User: The target is an EF-hand domain-containing protein from Streptophyta.

Target sequence: MAEHLTEEQIAEFKEAFSLFDKDGDGSITTKELGTVMRSLGQNPTEAELQDMINEVDADGNGTIDFPEFLNLMARKMKDTDSEEELKEAFKVFDKDQNGFISAAELRHVMTNLGEKLTDEEVDEMIREADVDGDGQVNYEEFVRMMMAK

Starting minibinder sequence: MSKRERKRRKLKERIAKLKAVRFEKLKQRQERIIAKALEEGDYEDALIFLGKRAWYEDLHKKRVKEILR

A model of the two together, with the target as the first chain:
């Protein structure tokens, strides 16, 4: 599962791992995981924290080491395909195939693709994407802006 | 400067503005995905997206640092 990671990606994940492993002992405990989760406004129970660690704890020691973290990150690195999925979803509403859709259609597509955006967030994005103020959105440029790293 | 060139420059400025907001919106989206996964008991997804959130935070810090040089 981790065979496709570049050395640069591995170094980036090592730095991300250090955000959890604050004492630098090479492992993430339920305590450290809980601290990070609470910083994001979540309040998982101790049982939930243990269940999260158990998903990836291959050696059963109750912590997440860097190899386990690295393997976990490799599972979802295919998110780059999401840009093409969004473009194809927008094309369904672009009857003229001219590269534009209405703001209402943009909102509908974003919601149906599982983007959990607030109405205010969608309105802000539509306001920024509707360059001419004509109610039409160039969705290929919009998708590229949203999905670029 | 032609009309077409002026429009292109304005679009690039708006895209740069949206890129600056993109990091915050993606961060908020990841946080919402984590909350939903935790609520549904999908602990694998909760952990995966938590890791992505940390990774994305680090990339954003590097981009800000590069701009400030």
């Amino acid at each position: 599962m981790a065979e496709h990671l570049t050395e640069e990606q591995i170094a980036e994940f090592k730095e991300a791992f250090s955000l959890f492993d604050k004492d630098g002992d090479g492992s993430i405990t339920t305590k450290e995981l809980g601290t990070v989760m609470r910083s994001l406004g979540q309040n998982p129970t101790e049982a939930e924290l243990q269940d999260m660690i158990n998903e990836v704890d291959a050696d059963g020691n109750g912590t997440i080491d860097f190899p386990e973290f690295l393997n976990l990150m490799a599972r979802k690195m295919k998110d780059t395909d999401s840009e093409e999925e969004l473009k194809e979803a927008f094309k369904v509403f672009d009857k003229d195939q001219n590269g534009f859709i209405s703001a209402a259609e943009l909102r509908h597509v974003m919601t149906n693709l599982g983007e959990k955006l607030t109405d205010e967030e969608v309105d802000e994005m539509i306001r920024e994407a509707d360059v001419d103020g004509d109610g039409q959105v160039n969705y290929e440029e919009f998708v590229r802006m949203m999905m670029a790293k | 400067m032609s009309k077409r060139e002026r429009k292109r420059r304005k679009l690039k400025e708006r895209i740069a503005k949206l890129k600056a907001v993109r990091f915050e919106k993606l961060k908020q989206r990841q946080e919402r995905i984590i909350a939903k996964a935790l609520e549904e008991g999908d602990y694998e997804d909760a952990l995966i997206f938590l890791g992505k959130r940390a990774w994305y935070e680090d990339l954003h810090k590097k981009r800000v640092k590069e701009i400030l040089r």

All structures and effects on binding here come from computed models of the complex, not from measurements.

What does the binder mutation I34K, in helix 1, do?

Expert: The modelled interface deteriorates, so the starting design remains the baseline. Binder I34 rests against target M37, whereas the lysine mutant cannot be placed reliably. A charge is probably a poor partner for that nonpolar methionine.

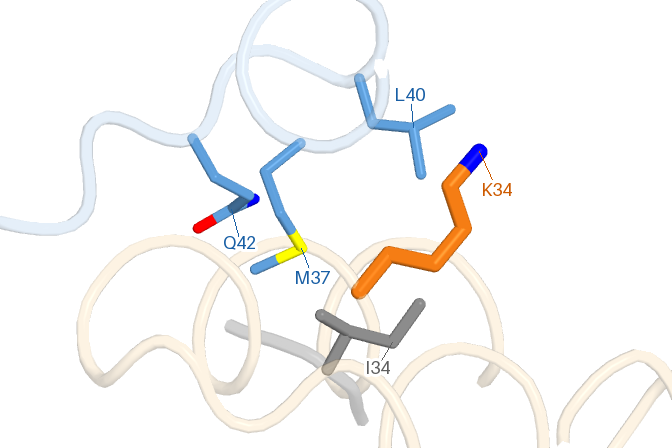
I34K is overlaid on the baseline pose, with the old side chain gray, the new one orange and target M37, L40 and Q42 blue. In every panel, a dashed line is a polar contact in that particular model; the description keeps to bonds found in a majority of the models.

User: What about Y43F, in helix 2?

Expert: The modelled interface rates about the same, and the baseline stays. Binder Y43 lies against target E48, D51 and M52. The mutant's pose is uncertain, so it is unclear whether the ring keeps those contacts without its hydroxyl.

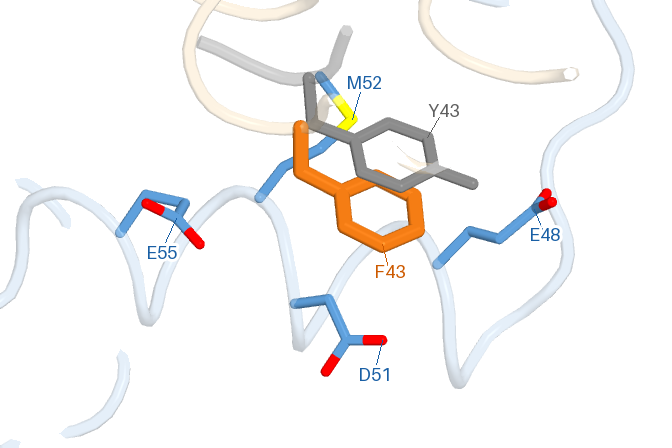
Y43F is shown with target E48, D51, M52 and E55.

User: And I48F, in the same helix?

Expert: This improves the modelled interface, and the mutant becomes the baseline. Isoleucine touches target L72 and K76; phenylalanine keeps both and also reaches M73 and M77. The larger ring seems to fill this methionine-rich patch better. Nearby, binder E44 gains a salt bridge to target K76, while binder K52 loses its hydrogen bond to that residue's backbone.

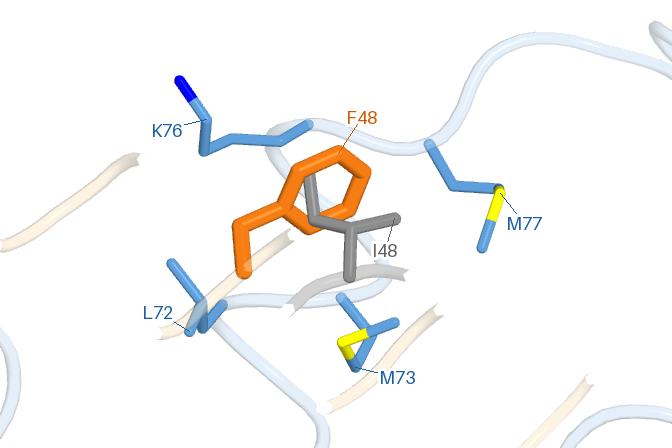
I48F is shown with target L72, M73, K76 and M77.

User: How does K52I, a turn further along, fare?

Expert: The modelled interface deteriorates, so lysine stays. Binder K52 lies against target M77, while isoleucine touches M73 instead, and binder L18 loses contact with target F142. A branched side chain may fit less well than a long, flexible one, though the contacts give no clear cause.

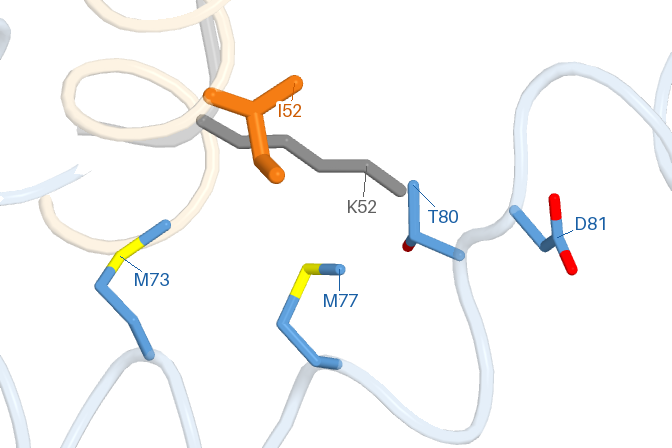
K52I is shown with target M73, M77, T80 and D81.

User: What happens with R22F, in helix 1?

Expert: The modelled interface improves greatly, and R22F joins I48F in the baseline. Arginine touches only target L86, whereas phenylalanine nestles among L86, A89, F93, F142 and M146. These form a hydrophobic pocket in the target's C-terminal half, which probably welcomes an aromatic ring much more than a charge. Binder K7 and R8 also gain salt bridges to target E120 and E128, respectively.

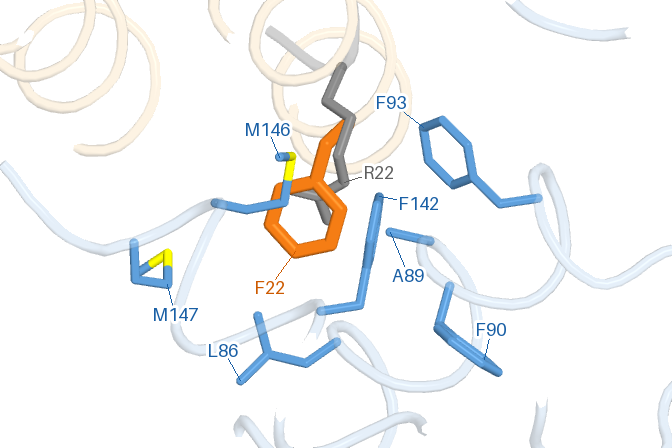
R22F is shown with target L86, A89, F90, F93, F142, M146 and M147.

User: And D58V, in helix 2?

Expert: With valine the modelled interface improves, so D58V is carried forward too. The aspartate sits close to target E15, pairing two negative charges. Valine touches target E12, E15 and A16, and binder L59 gains contact with target E12. Relief of repulsion and added packing may both contribute.

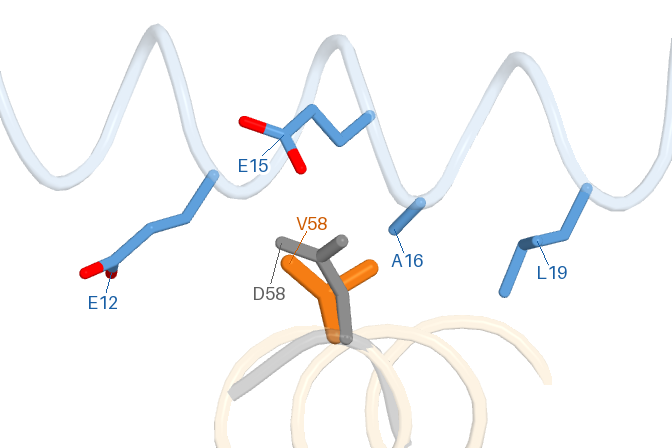
D58V is shown with target E12, E15, A16 and L19.

User: What does R29I do in helix 1?

Expert: The modelled interface holds steady, and the mutation is not kept. Arginine forms salt bridges with target E85 and E88. Isoleucine gives those up but still touches both residues and adds A89, so packing may offset the lost charge pairs.

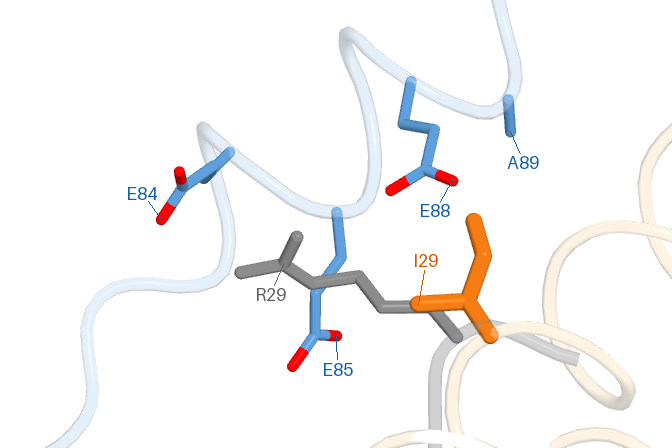
R29I is shown with target E84, E85, E88 and A89.

User: How about K19A, also in helix 1?

Expert: Little changes in the modelled interface, and the baseline stands. Lysine donates hydrogen bonds to the backbone of target M145, M146 and A148, while alanine keeps only the packing against M146. Those bonds appear dispensable.

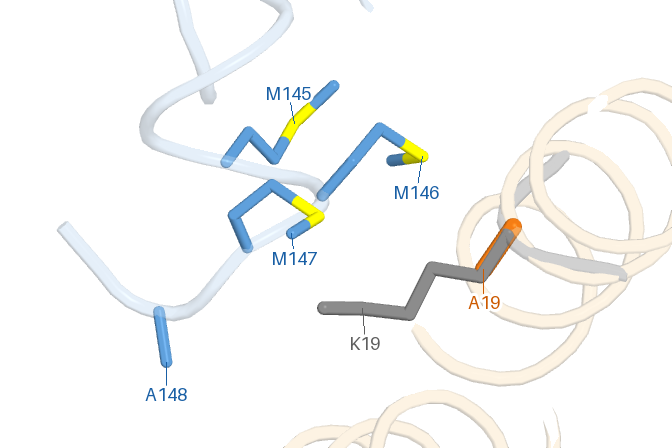
K19A is shown with target M145, M146, M147 and A148.

User: What is the effect of E44D, in helix 2?

Expert: It leaves the modelled interface about level, so glutamate stays. Binder E44 forms salt bridges with target R75 and K76 but also sits near the negative E55. The shorter aspartate keeps the K76 bridge and the E55 neighbor, losing R75 and L72. The extra reach seems to matter little.

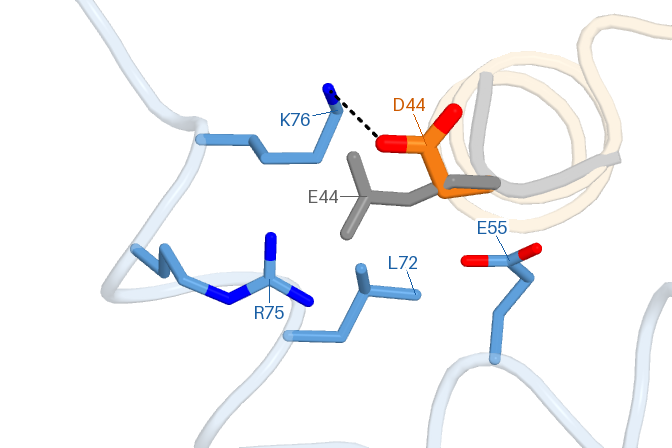
E44D is shown with target E55, L72, R75 and K76.

User: And R32N, in helix 1?

Expert: The modelled interface is essentially unchanged, and so is the baseline. Arginine pairs with target E88, whereas asparagine finds no consistent partner. That salt bridge probably adds little, as is common where water competes for the charges.

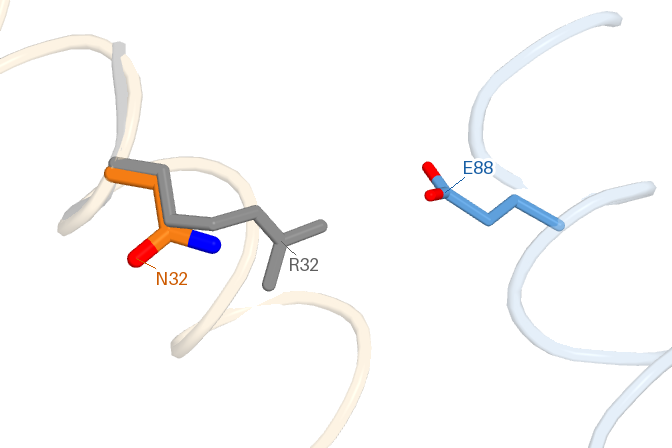
R32N is shown with target E88.

User: What about R53K, in helix 2?

Expert: The modelled interface neither improves nor deteriorates, so arginine remains. Both side chains lean on target L40, presumably through the nonpolar stem they have in common.

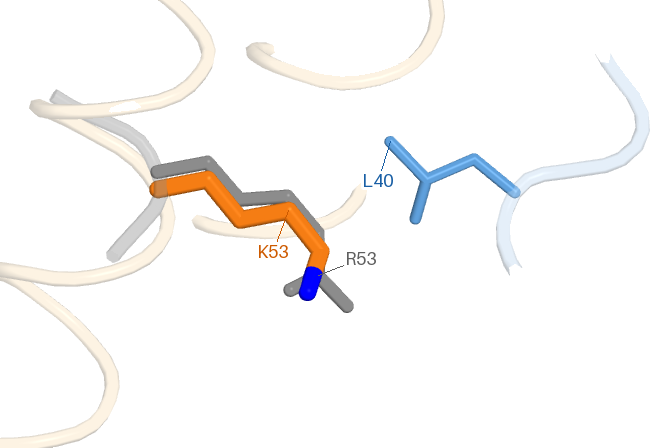
R53K is shown with target L40.

User: How does R14W, in helix 1, fare?

Expert: The modelled interface comes out much the same, and the baseline keeps arginine. Both residues touch target M110, L117, E121 and M125. Tryptophan replaces salt bridges to target E115 and E121 with packing and a hydrogen bond to E115, apparently an even trade on this partly nonpolar, partly acidic surface.

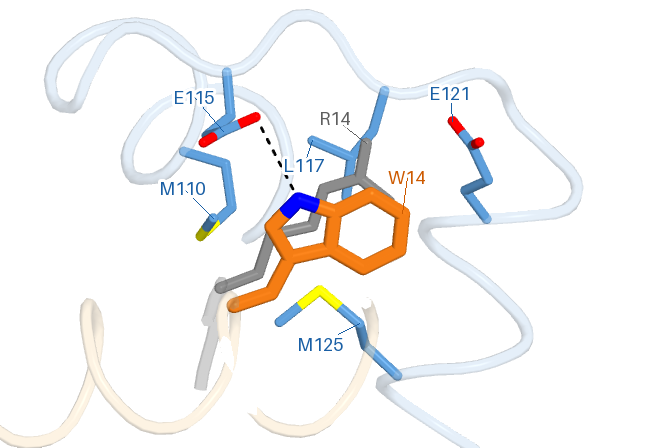
R14W is shown with target M110, E115, L117, E121 and M125.

User: What does Y43F do on the current baseline?

Expert: Again the modelled interface holds level, and tyrosine stays. This time phenylalanine has a reliable pose, against the same target E48, D51 and M52. The hydroxyl therefore looks unnecessary.

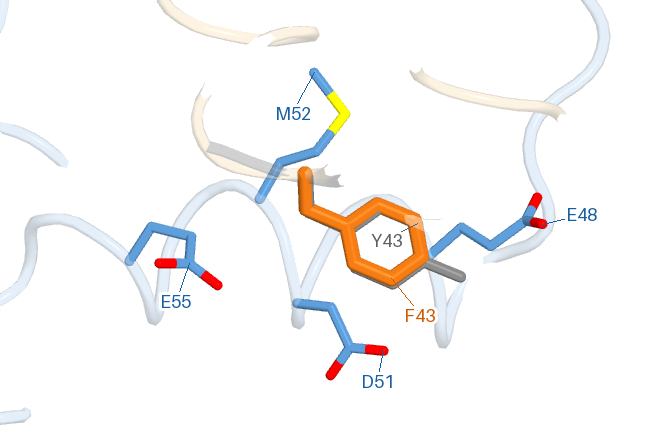
Y43F on the current baseline is shown with target E48, D51, M52 and E55.

User: And Y43N?

Expert: There is no real change in the modelled interface, so the baseline stands. Asparagine keeps target D51 and M52, loses E48 and picks up E55. Together with Y43F, this suggests that the position needs neither the hydroxyl nor the ring.

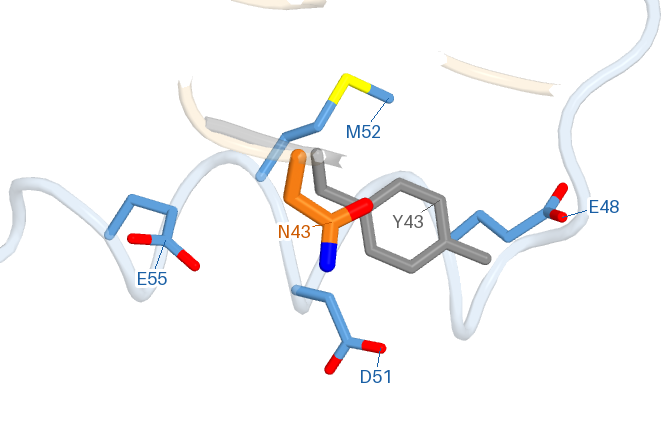
Y43N is shown with target E48, D51, M52 and E55.

User: What happens with Y56R, in helix 2?

Expert: The modelled interface deteriorates sharply, and the mutation is dropped. Tyrosine both packs against target E85 and hydrogen bonds to it. Arginine makes a salt bridge there but loses the packing, so the ring's fit may matter more than a charge pair. Binder K19 also loses hydrogen bonds to the target backbone, and binder R29 its bridge to target E88, but K19A and R29I tolerate those losses.

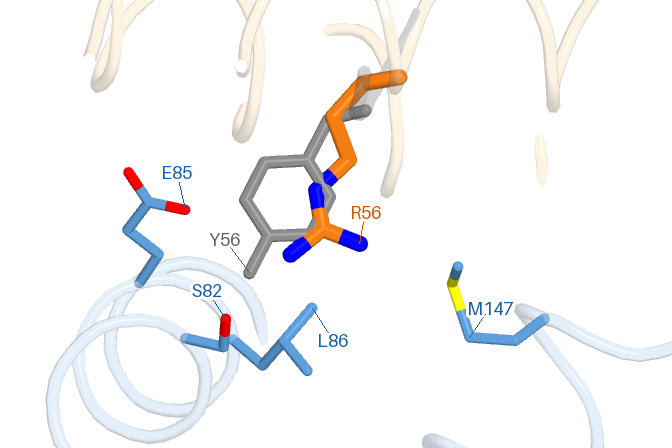
Y56R is shown with target S82, E85, L86 and M147.

User: How about W55H, next door?

Expert: The modelled interface stays comparable, and tryptophan is retained. Histidine preserves the hydrogen bond to target E12 and the packing against E12 and F13, losing only M77. A smaller ring that can donate a hydrogen bond seems sufficient.

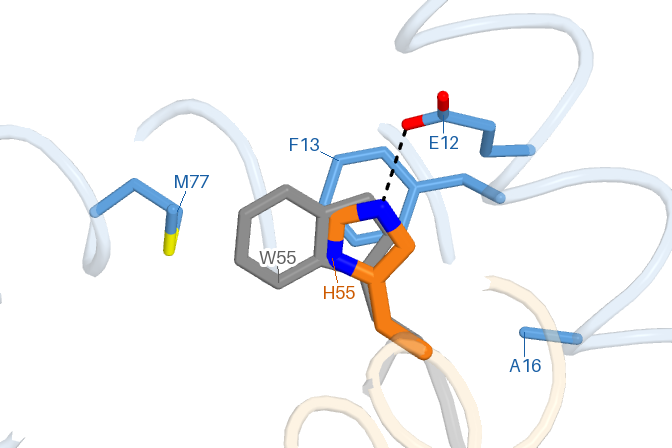
W55H is shown with target E12, F13, A16 and M77.

User: What does L50R do in that helix?

Expert: A large deterioration of the modelled interface follows, so leucine stays. Binder L50 sits among target F20, V36 and M37, a hydrophobic pocket in the N-terminal half. The mutant has no dependable pose, so its contacts are unknown, but the cost of burying a long, charged side chain is a likely cause.

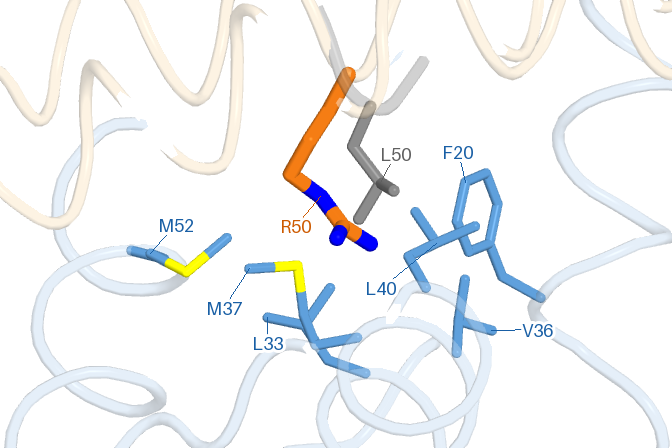
L50R is overlaid on the baseline pose with target F20, L33, V36, M37, L40 and M52.

User: And F23I, in helix 1?

Expert: The modelled interface deteriorates, and the baseline keeps phenylalanine. Binder F23 rests on target M147, while isoleucine makes no lasting contact with the target, probably for lack of reach. Binder F22 picks up target M147, apparently without making up the loss.

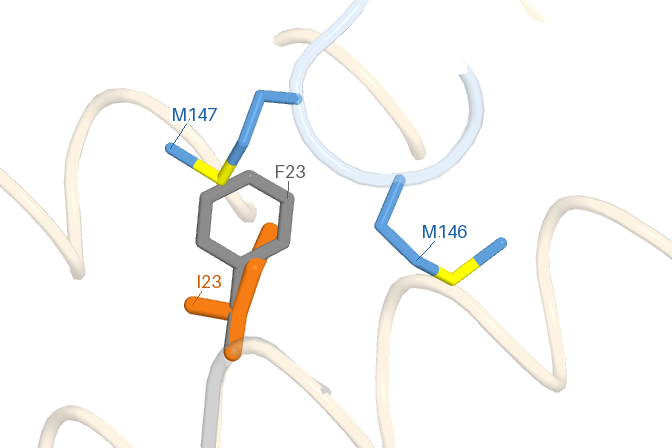
F23I is shown with target M146 and M147.

User: Which design comes out best overall?

Expert: It is I48F/R22F/D58V, whose modelled interface is greatly improved over the start and is predicted with confidence.

Its sequence is: MSKRERKRRKLKERIAKLKAVFFEKLKQRQERIIAKALEEGDYEDALFFLGKRAWYEVLHKKRVKEILR

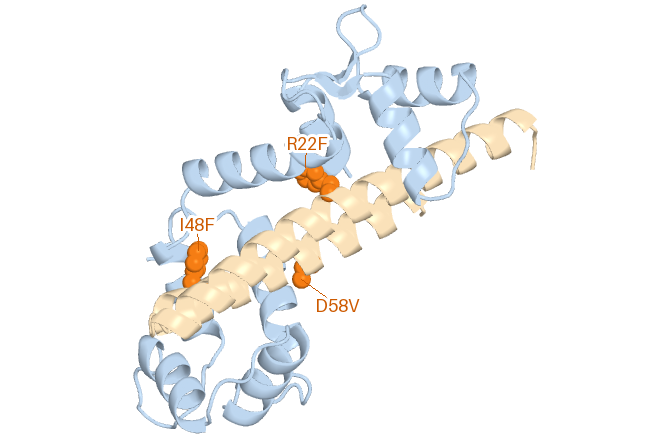
The whole complex is shown with the target pale blue, the binder pale orange and the I48F/R22F/D58V side chains as orange spheres.

User: What does this target want from a binder?

Expert: The predictions favor hydrophobic anchors in both halves of the target. On helix 1, binder F22 puts an aromatic ring among target L86, A89, F93, F142 and M146, supported by binder F23 on target M147 and binder I34 on target M37. On helix 2, binder L50 fills the pocket of target F20, V36 and M37, and binder F48 spans target L72, M73, K76 and M77.

Around these anchors, the models prefer valine to aspartate at binder position 58, tyrosine to arginine at 56, and lysine to isoleucine at 52, so extra hydrophobicity does not help everywhere. Binder positions 14, 19, 29, 32, 43, 44, 53 and 55 tolerate the substitutions tried, several of which remove salt bridges or hydrogen bonds.

The predictions disfavor positive charges at binder positions 22, 34 and 50, an acid at 58 facing target E15, and the tested replacements of the rings at binder positions 23 and 56.